Editing an antibody Fv against a Bacillales NADH dehydrogenase

The site posed a problem of mixed chemistry. It combined loops and short stretches of helix, with oily side chains lying beside glutamates and glycines. A binder had to cover the nonpolar patches without stripping water from polar groups that it could not partner. The target was a protein annotated as an NADH dehydrogenase from Bacillales, possibly just one domain of it. All structures and binding effects described here were predicted by a model, and none was measured.

Target sequence: MAKKKFVYFVSLSSNVPYVLKKALKSAEEENEISIFFDLDGARVLDKRYLKIMERTHNIDLQKMMQQALDKGIKFFGCQMNVLIADGLELVEGAELSGVATFLETAYQADAVLTY

Starting Fv: VH: EVQLQQSGAELVRPGASVKLSCTASGFTSTGYVMHWVKQRPEQGLEWIGRIDMRNGNTRYAPKFQDKATITADTSSNTAYLQLSSLTSEDTAVYYCTRSLRSLVSVLGYWGQGTTLTVSS VL: DIQMTQTTSSLSASLGDRVTISCRASQDIGILLNWYQQKPDGTVKLLIYYANKLESGVPSRFSGSGSGTDYSLTISNLEQEDIATYFCQQIYGLSYTFGGGTKVEIK

Modelled complex:
């Protein structure tokens, strides 16, 4: 009954598929989910890098990300200035933010889970 | 071409509530966000909040947290701004805006504005 | 909230002039800054996003620059249709704040 607020902080791109599975299951339990992609993890929000990961891991990561967005899971990209300078092709529905947004969101969360 | 059509001007009394509307047309259906922006006469722009038209998620500026309620009707591509407990400080032009393609925080398309006058 | 300051509220320039409008953030916001134009009739449109990316359909005489805390919008060759008020906006935080605006007039 009581909806929980969970924040996922993902710093390694190799952990993103696992985090998406966990977040999707938690959203089915009607929890409010935010995922902050930082450092290496933020690369998944670039469509160009996402294609590389999909080939490497033989998974439809774009579909998983779209499913997460459709369920209201929020995607935030942090520390992406270099990617923006290099011509970032941002995944649809994700938003860019500063680390201050993570701190404000985490302060209000019931749990923060790091990967 | 993308068009945002806003409801007509409103003249209301202090203490009342009002609900403004903004209907989007000319879009292909991809995840987008509608925003509301306030401009008092001869003053700057103030971001009120936003709604994700796909899933109904909202976010508000702290100043408007207890003043504004943003809702949507996805079947008609319409977003609404409800303002409660109106005072003279609510007299302003209210713009709806839509995100630029997938860039949810970039205000790419703007409606014509709706004038709200709060007068006793 | 992140404060956005446009210290010049109004400026006058001649047709053909190079005009520069400044915007300062109260903290480092990287390149997460947009510029908007509001015509005298109230019409608003996006000019620049992510500090320096020109939106489609915007004349090439408009350009944006800056990062960190200091940003500029430049009109290289002022035209009559550029009479408007120009606003910067940060999109770094959870609440998106605008600068106070800079009105450009023809002298």
């Amino acid at each position: 009954m009581a909806k929980k607020k969970f924040v996922y902080f993902v710093s390694l791109s190799s952990n993103v598929p696992y985090v998406l599975k966990k977040a999707l299951k938690s959203a089915e339990e009607e929890n409010e989910i935010s995922i902050f992609f930082d450092l290496d993890g933020a690369r998944v929000l670039d469509k160009r890098y996402l294609k590389i990961m999909e080939r490497t891991h033989n998974i439809d990561l774009q579909k998983m990300m779209q499913q997460a967005l459709d369920k209201g899971i929020k995607f935030f990209g942090c520390q992406m200035n270099v990617l923006i300078a290099d011509g970032l092709e941002l995944v649809e529905g994700a938003e860019l933010s500063g680390v201050a947004t993570f701190l404000e969101t985490a302060y209000q969360a019931d749990a923060v889970l790091t990967y | 071409e993308v068009q945002l059509q806003q409801s007509g001007a409103e003249l209301v009394r202090p203490g009342a509530s009002v609900k403004l509307s903004c209907t989007a047309s000319g879009f292909t259906s991809t995840g987008y966000v509608m925003h509301w922006v306030k401009q008092r006469p001869e003053q700057g722009l103030e971001w009120i909040g936003r709604i994700d038209m796909r899933n109904g998620n909202t976010r508000y500026a702290p100043k408007f947290q207890d003043k504004a309620t943003i809702t949507a009707d996805t079947s008609s591509n319409t977003a609404y701004l409800q303002l409660s407990s109106l005072t003279s400080e609510d007299t302003a032009v209210y713009y709806c805006t839509r995100s630029l393609r997938s860039l949810v925080s970039v205000l790419g398309y703007w409606g014509q504005g709706t004038t709200l006058t709060v007068s006793s | 909230d992140i404060q956005m300051t446009q210290t010049t509220s109004s400026l006058s320039a001649s047709l053909g002039d190079r005009v520069t409008i400044s915007c300062r953030a109260s903290q480092d916001i990287g390149i997460l800054l947009n510029w908007y134009q509001q015509k005298p009739d109230g019409t608003v449109k996006l000019l620049i996003y992510y500090a320096n990316k020109l939106e489609s359909g915007v004349p090439s005489r408009f350009s944006g620059s800056g990062s960190g805390t200091d940003y500029s919008l430049t009109i290289s060759n002022l035209e009559q249709e550029d009479i408007a008020t120009y606003f910067c906006q940060q999109i770094y935080g959870l609440s998106y704040t605008f600068g106070g605006g800079t009105k450009v007039e023809i002298k």

Numbering runs sequentially along each chain and follows no antibody scheme. In the starting design, heavy-chain Arg50 and Arg59 formed salt bridges with target Glu95, while CDR-H3 lay along the target loop from Leu90 to Glu95. The light chain covered target Ile84 and the stretch from Leu96 to Thr101. Each variant was built on and compared with the best design so far, called the template.

Heavy-chain Val104Thr with light-chain Gly30Gln made the Fv much more likely to bind, by the model. Val104 in CDR-H3 had rested against target Gly93 and Glu95. Threonine, similar in shape but carrying a hydroxyl, kept the packing on Glu95 and hydrogen bonded to it through both side chain and backbone. Gln30 in CDR-L1 grazed target Gln79 and Asn81, where glycine had made no lasting contact. The pose shifted: the salt bridges to Glu95 disappeared, heavy-chain Asp52 paired with target Lys74, and heavy-chain Ser102 bonded to the backbone of target Gly93. A hydroxyl beside a carboxylate is a plausible source of the gain, but neither edit was tested alone. Both went into the new template.

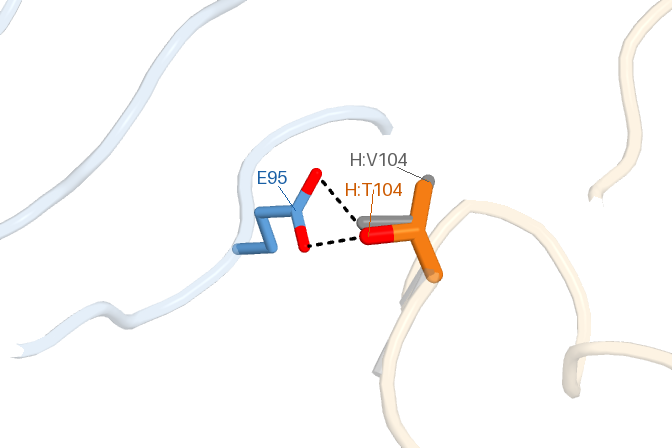
Heavy-chain Val104Thr beside target Glu95, with the old binder laid onto the new pose, the old side chain in gray, the new one in orange and the target in blue. The close-ups each come from a single predicted structure, whose polar contacts are dashed; only those that persist from model to model count as bonds in the text.

With heavy-chain Ser105Pro and light-chain Leu94Glu, the model rated binding less likely. Ser105 in CDR-H3 had brushed target Glu95, and proline made no stable contact. Leu94 in CDR-L3 had packed against target Ala100 and Glu104, whereas glutamate kept only Ala100. The pose moved again, and heavy-chain Ser102 lost its hold on target Gly93. Repulsion from Glu104 or a stiffened CDR-H3 could have been responsible. The template stayed as it was.

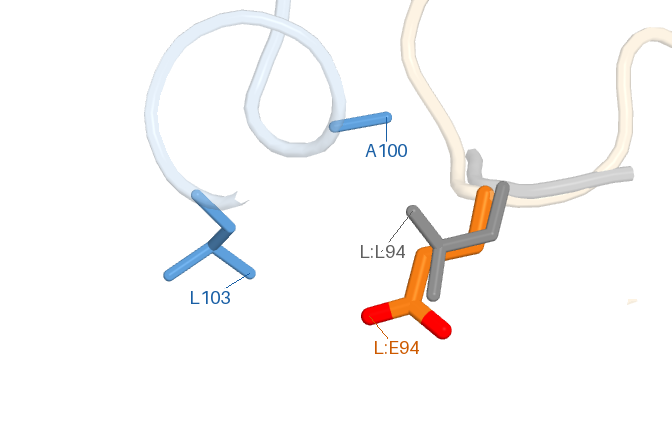
Light-chain Leu94Glu near target Ala100 and Leu103, with the old binder laid onto the new pose.

Heavy-chain Ser102Ala left the Fv about as likely to bind in the model. Alanine gave up the hydrogen bond to the backbone of target Gly93 but still packed on that residue. The bond therefore seemed dispensable, and the template kept its serine.

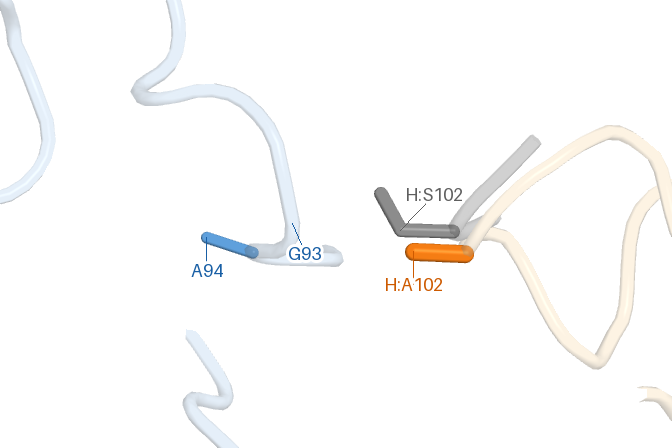
Heavy-chain Ser102Ala next to target Gly93 and Ala94.

Heavy-chain Thr104Val together with light-chain Tyr92Arg made predicted binding far less likely, and both were discarded. The model could not place this Fv with confidence, so only the old contacts offered clues. Returning to valine removed the hydroxyl suited to target Glu95, while arginine replaced a CDR-L3 ring that had lain on target Gly98. A flat ring fits well over glycine's exposed backbone, so either loss might have mattered.

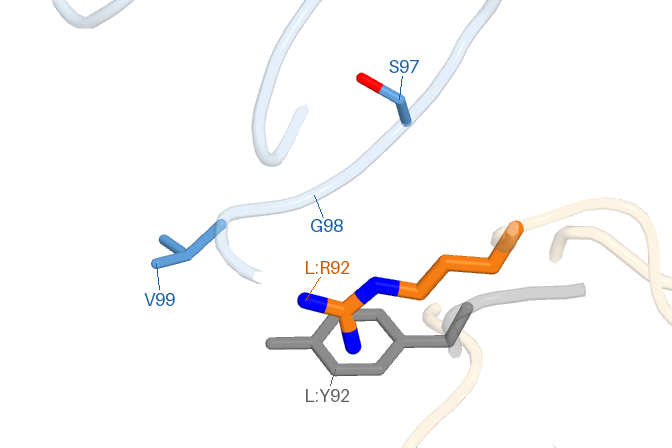
Light-chain Tyr92Arg with target Ser97, Gly98 and Val99.

After light-chain Gly93Ile, the Fv was much less likely to bind, by the model. This CDR-L3 glycine had only skimmed target Ala100, and isoleucine added little beyond a light touch on Val99. Elsewhere, the salt bridge from heavy-chain Asp52 to target Lys74 gave way, and heavy-chain Arg50 paired with target Glu104. The local contacts did not explain so large a drop. The loop may have needed glycine's small size or backbone freedom, and the edit was dropped.

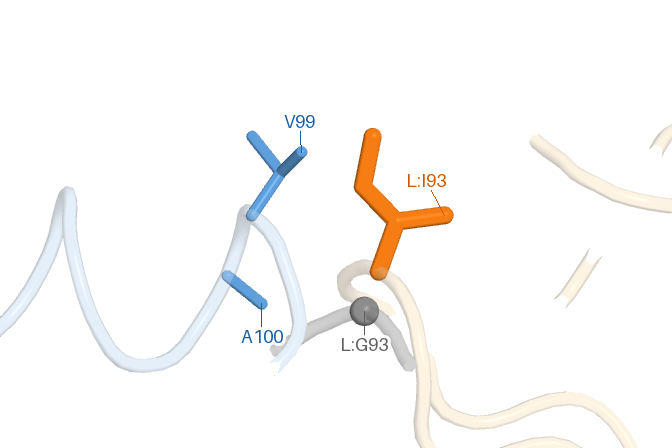
Light-chain Gly93Ile facing target Val99 and Ala100.

The pair of heavy-chain Asn55Tyr and light-chain Leu32Phe lowered the modelled likelihood of binding. Tyr55 in CDR-H2 packed on target Glu32, which asparagine had scarcely reached. Phe32 in CDR-L1 kept leucine's contacts with target Leu96 and Ser97 and extended to Gly98. However, light-chain Tyr92 lost Gly98, and light-chain Ile31 lost target Asn81. The larger rings may have gained contact at their neighbors' expense, and neither was kept.

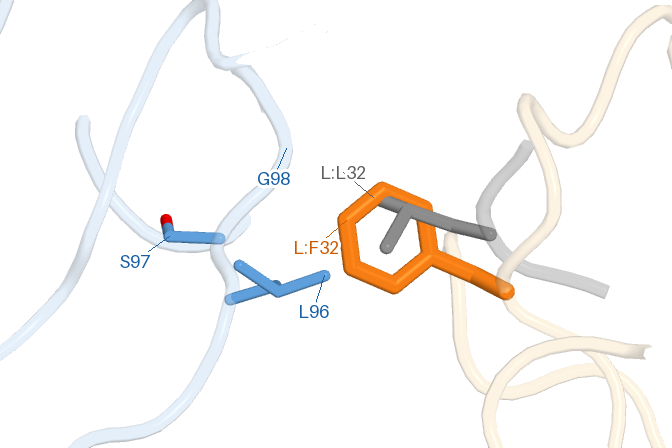
Light-chain Leu32Phe against target Leu96, Ser97 and Gly98.

Combining heavy-chain Ser102Pro with light-chain Gly93Arg left the Fv far less likely to bind, with no reliable placement in the model. Serine had bonded to the backbone of target Gly93, but the alanine variant suggested that losing this bond was tolerable. Likelier causes were proline's constraint on CDR-H3 or a bulky arginine where the light-chain glycine had sat by target Ala100. The template was unchanged.

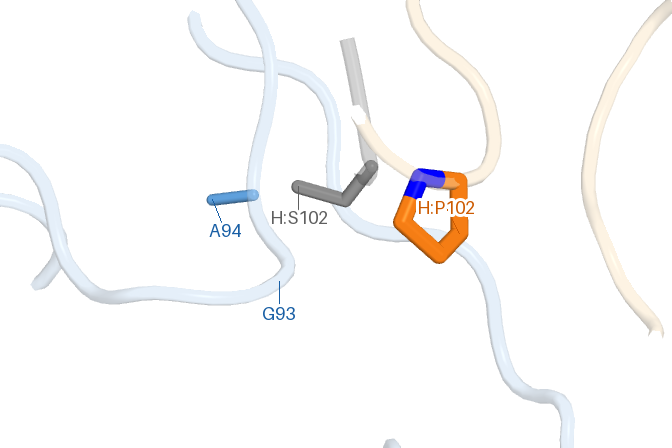
Heavy-chain Ser102Pro near target Gly93 and Ala94, with the variant laid onto the template's pose.

Heavy-chain Leu103Ile plus light-chain Gly93Pro also made binding much less likely, by the model, and no dependable complex emerged. Leu103 had packed on target Glu95, and isoleucine moved the branch point closer to the CDR-H3 backbone. Proline imposed rigidity on the flexible light-chain position beside target Ala100. The result fitted a need for glycine there, although it could not clear the isoleucine. Both edits were set aside.

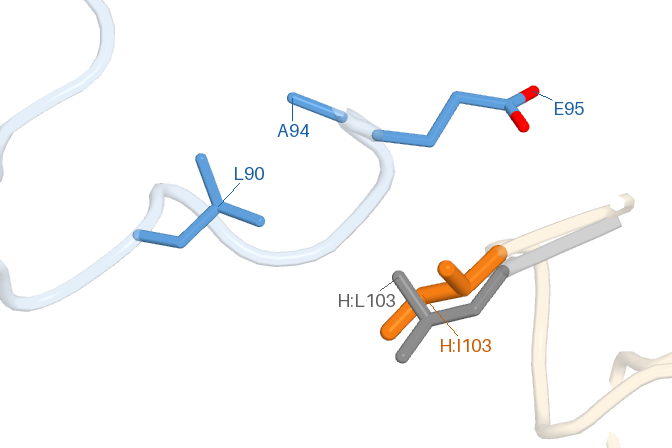
Heavy-chain Leu103Ile among target Leu90, Ala94 and Glu95, with the variant laid onto the template's pose.

On its own, light-chain Leu94Asn made the Fv less likely to bind in the model. Leucine's packing on target Ala100 and Glu104 faded to glancing contact, and a new salt bridge from heavy-chain Arg59 to Glu104 did not make up for it. Since asparagine is neutral, charge repulsion was not needed to spoil this position. It probably wanted an aliphatic side chain against the target helix, and leucine stayed.

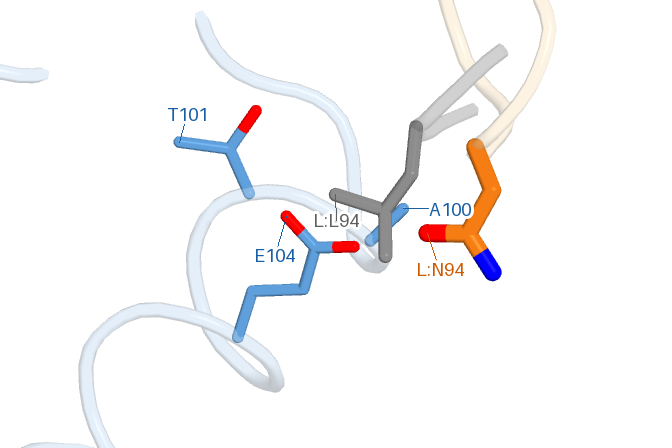
Light-chain Leu94Asn beside target Ala100, Thr101 and Glu104.

For heavy-chain Ser102His with light-chain Leu32Ser, the prediction was that binding became far less likely, and the pose was left uncertain. Histidine put a ring where a small residue had nestled against target Gly93. Serine removed most of the nonpolar surface that had covered target Leu96 and Ser97. Crowding and lost packing were both plausible, and neither edit was carried forward.

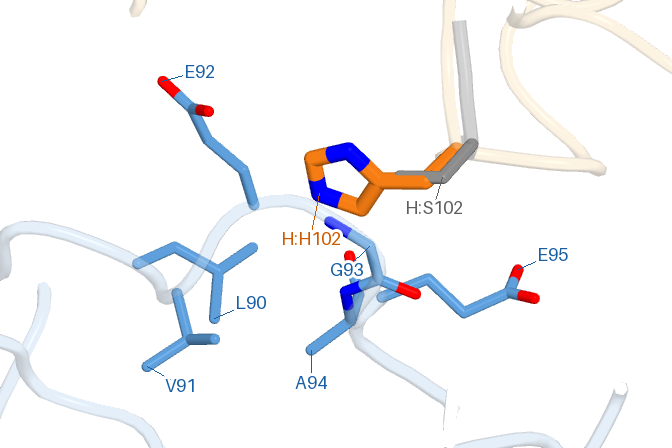
Heavy-chain Ser102His along the target loop from Leu90 to Glu95, with the variant laid onto the template's pose.

Heavy-chain Arg54His made the Fv neither more nor less likely to bind, as far as the model could tell. In the template, this CDR-H2 arginine only grazed target Gly72, and histidine made no persistent contact. The position appeared peripheral, and arginine remained.

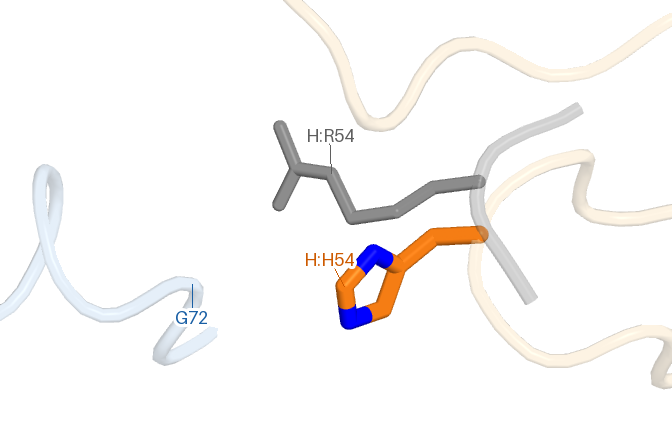
Heavy-chain Arg54His near target Gly72.

Light-chain Tyr50Lys sharply reduced the predicted likelihood of binding and left the model without a trustworthy pose. This CDR-L2 tyrosine had both packed on target Leu96 and hydrogen bonded to its backbone. Lysine can donate a hydrogen bond, but it lacks the broad ring and would bring a charge to an oily patch. This single edit suggested that tyrosine was an anchor, so it stayed.

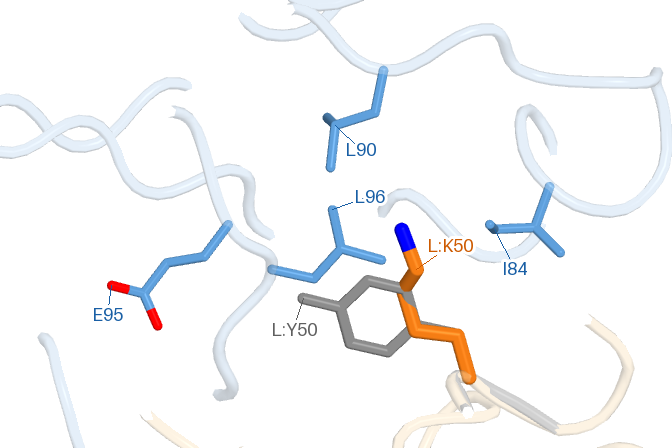
Light-chain Tyr50Lys among target Ile84, Leu90, Glu95 and Leu96, with the variant laid onto the template's pose.

Light-chain Ile31Met made the Fv far more likely to bind, by the model. Isoleucine in CDR-L1 had packed on target Asn81 and Ile84, and methionine kept these while reaching Ala85. Nearby, light-chain Gln30 settled against target Gln79, and light-chain Asn52 bonded to the backbone of Ile84. The longer, unbranched side chain probably followed the helix better and let its neighbors close in. Heavy-chain Arg54 came near the like charge of target Lys74, which did not prevent the gain. This variant became the template.

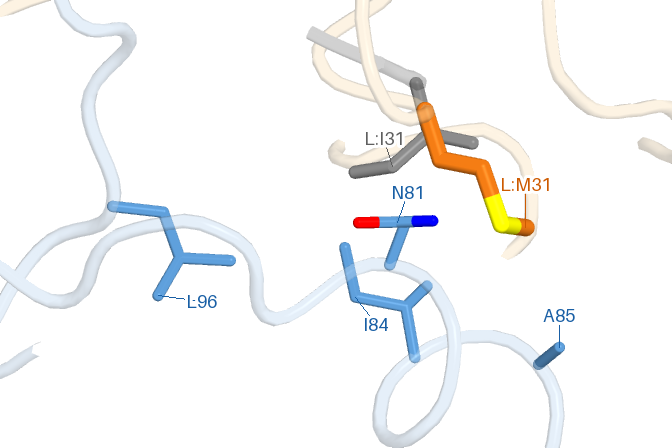
Light-chain Ile31Met with target Asn81, Ile84, Ala85 and Leu96.

Light-chain Leu32Val and Leu94His together made modelled binding much less likely. The shorter valine lost target Ser97 and hardly reached Leu96, while histidine only brushed target Ala100 and Glu104. Heavy-chain Ser102 also lost a bond to the backbone of target Ala94. Both leucine contacts had loosened, though their shares of the loss could not be separated. Neither edit was retained.

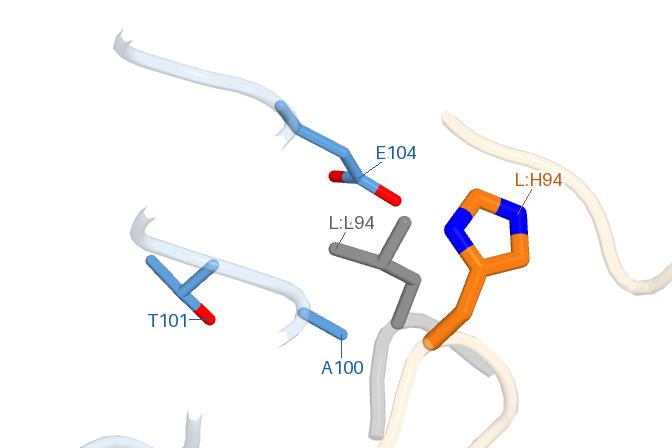
Light-chain Leu94His next to target Ala100, Thr101 and Glu104.

Heavy-chain Ser105Leu with light-chain Lys53Asn was less likely to bind, by the model. Leu105 made only faint contact with target Glu95 and Thr101. Lys53 in CDR-L2 had packed on target Leu88 and bonded to its backbone, but the shorter asparagine merely grazed Ile84. Light-chain Leu94 also slipped off target Glu104, and heavy-chain Ser102 lost its bond to target Gly93. Losing lysine's reach was a reasonable explanation, though the leucine may have contributed. The template stood.

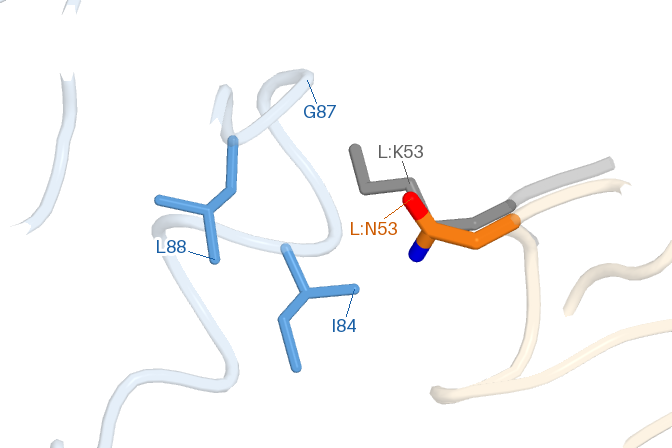
Light-chain Lys53Asn near target Ile84, Gly87 and Leu88.

The best design overall carried heavy-chain Val104Thr and light-chain Gly30Gln and Ile31Met. It was predicted to be far more likely to bind than the start, with a confidently modelled interface.

Final Fv: VH: EVQLQQSGAELVRPGASVKLSCTASGFTSTGYVMHWVKQRPEQGLEWIGRIDMRNGNTRYAPKFQDKATITADTSSNTAYLQLSSLTSEDTAVYYCTRSLRSLTSVLGYWGQGTTLTVSS VL: DIQMTQTTSSLSASLGDRVTISCRASQDIQMLLNWYQQKPDGTVKLLIYYANKLESGVPSRFSGSGSGTDYSLTISNLEQEDIATYFCQQIYGLSYTFGGGTKVEIK

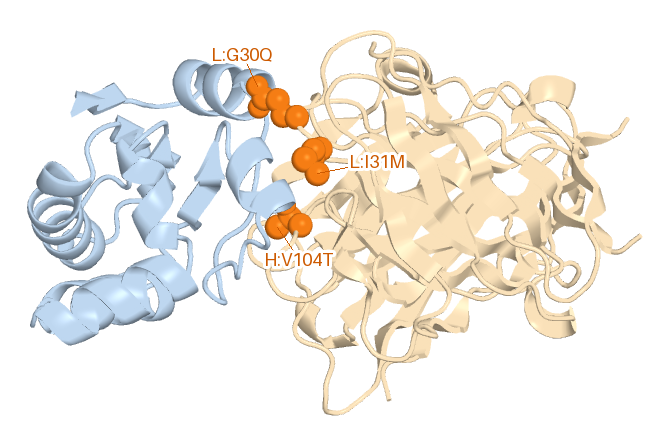
The final complex, with the target in pale blue, the binder in pale orange and the side chains that differ from the start as orange spheres.

The predictions favored a binder that laid well-fitting nonpolar side chains on this target and hydrogen bonded to its exposed backbone. Single edits gave the clearest guidance, all on the light chain: flexible Met31 along target Asn81, Ile84 and Ala85, aromatic Tyr50 on Leu96, aliphatic Leu94 on Ala100 and Glu104, and glycine at position 93. Paired edits gave weaker support for heavy-chain Thr104 bonding to target Glu95, with Leu103 packed alongside. The same caution applied to light-chain Gln30 by target Gln79 and Asn81, Leu32 on Leu96 and Ser97, Lys53 reaching Leu88, and Tyr92 over Gly98. Heavy-chain position 102 accepted serine or alanine, and position 54 tolerated histidine. The model disfavored replacing light-chain Gly93, putting polar or charged residues in place of the nonpolar anchors, and variants with proline in CDR-H3. Extra salt bridges did not rescue variants that disturbed this fit.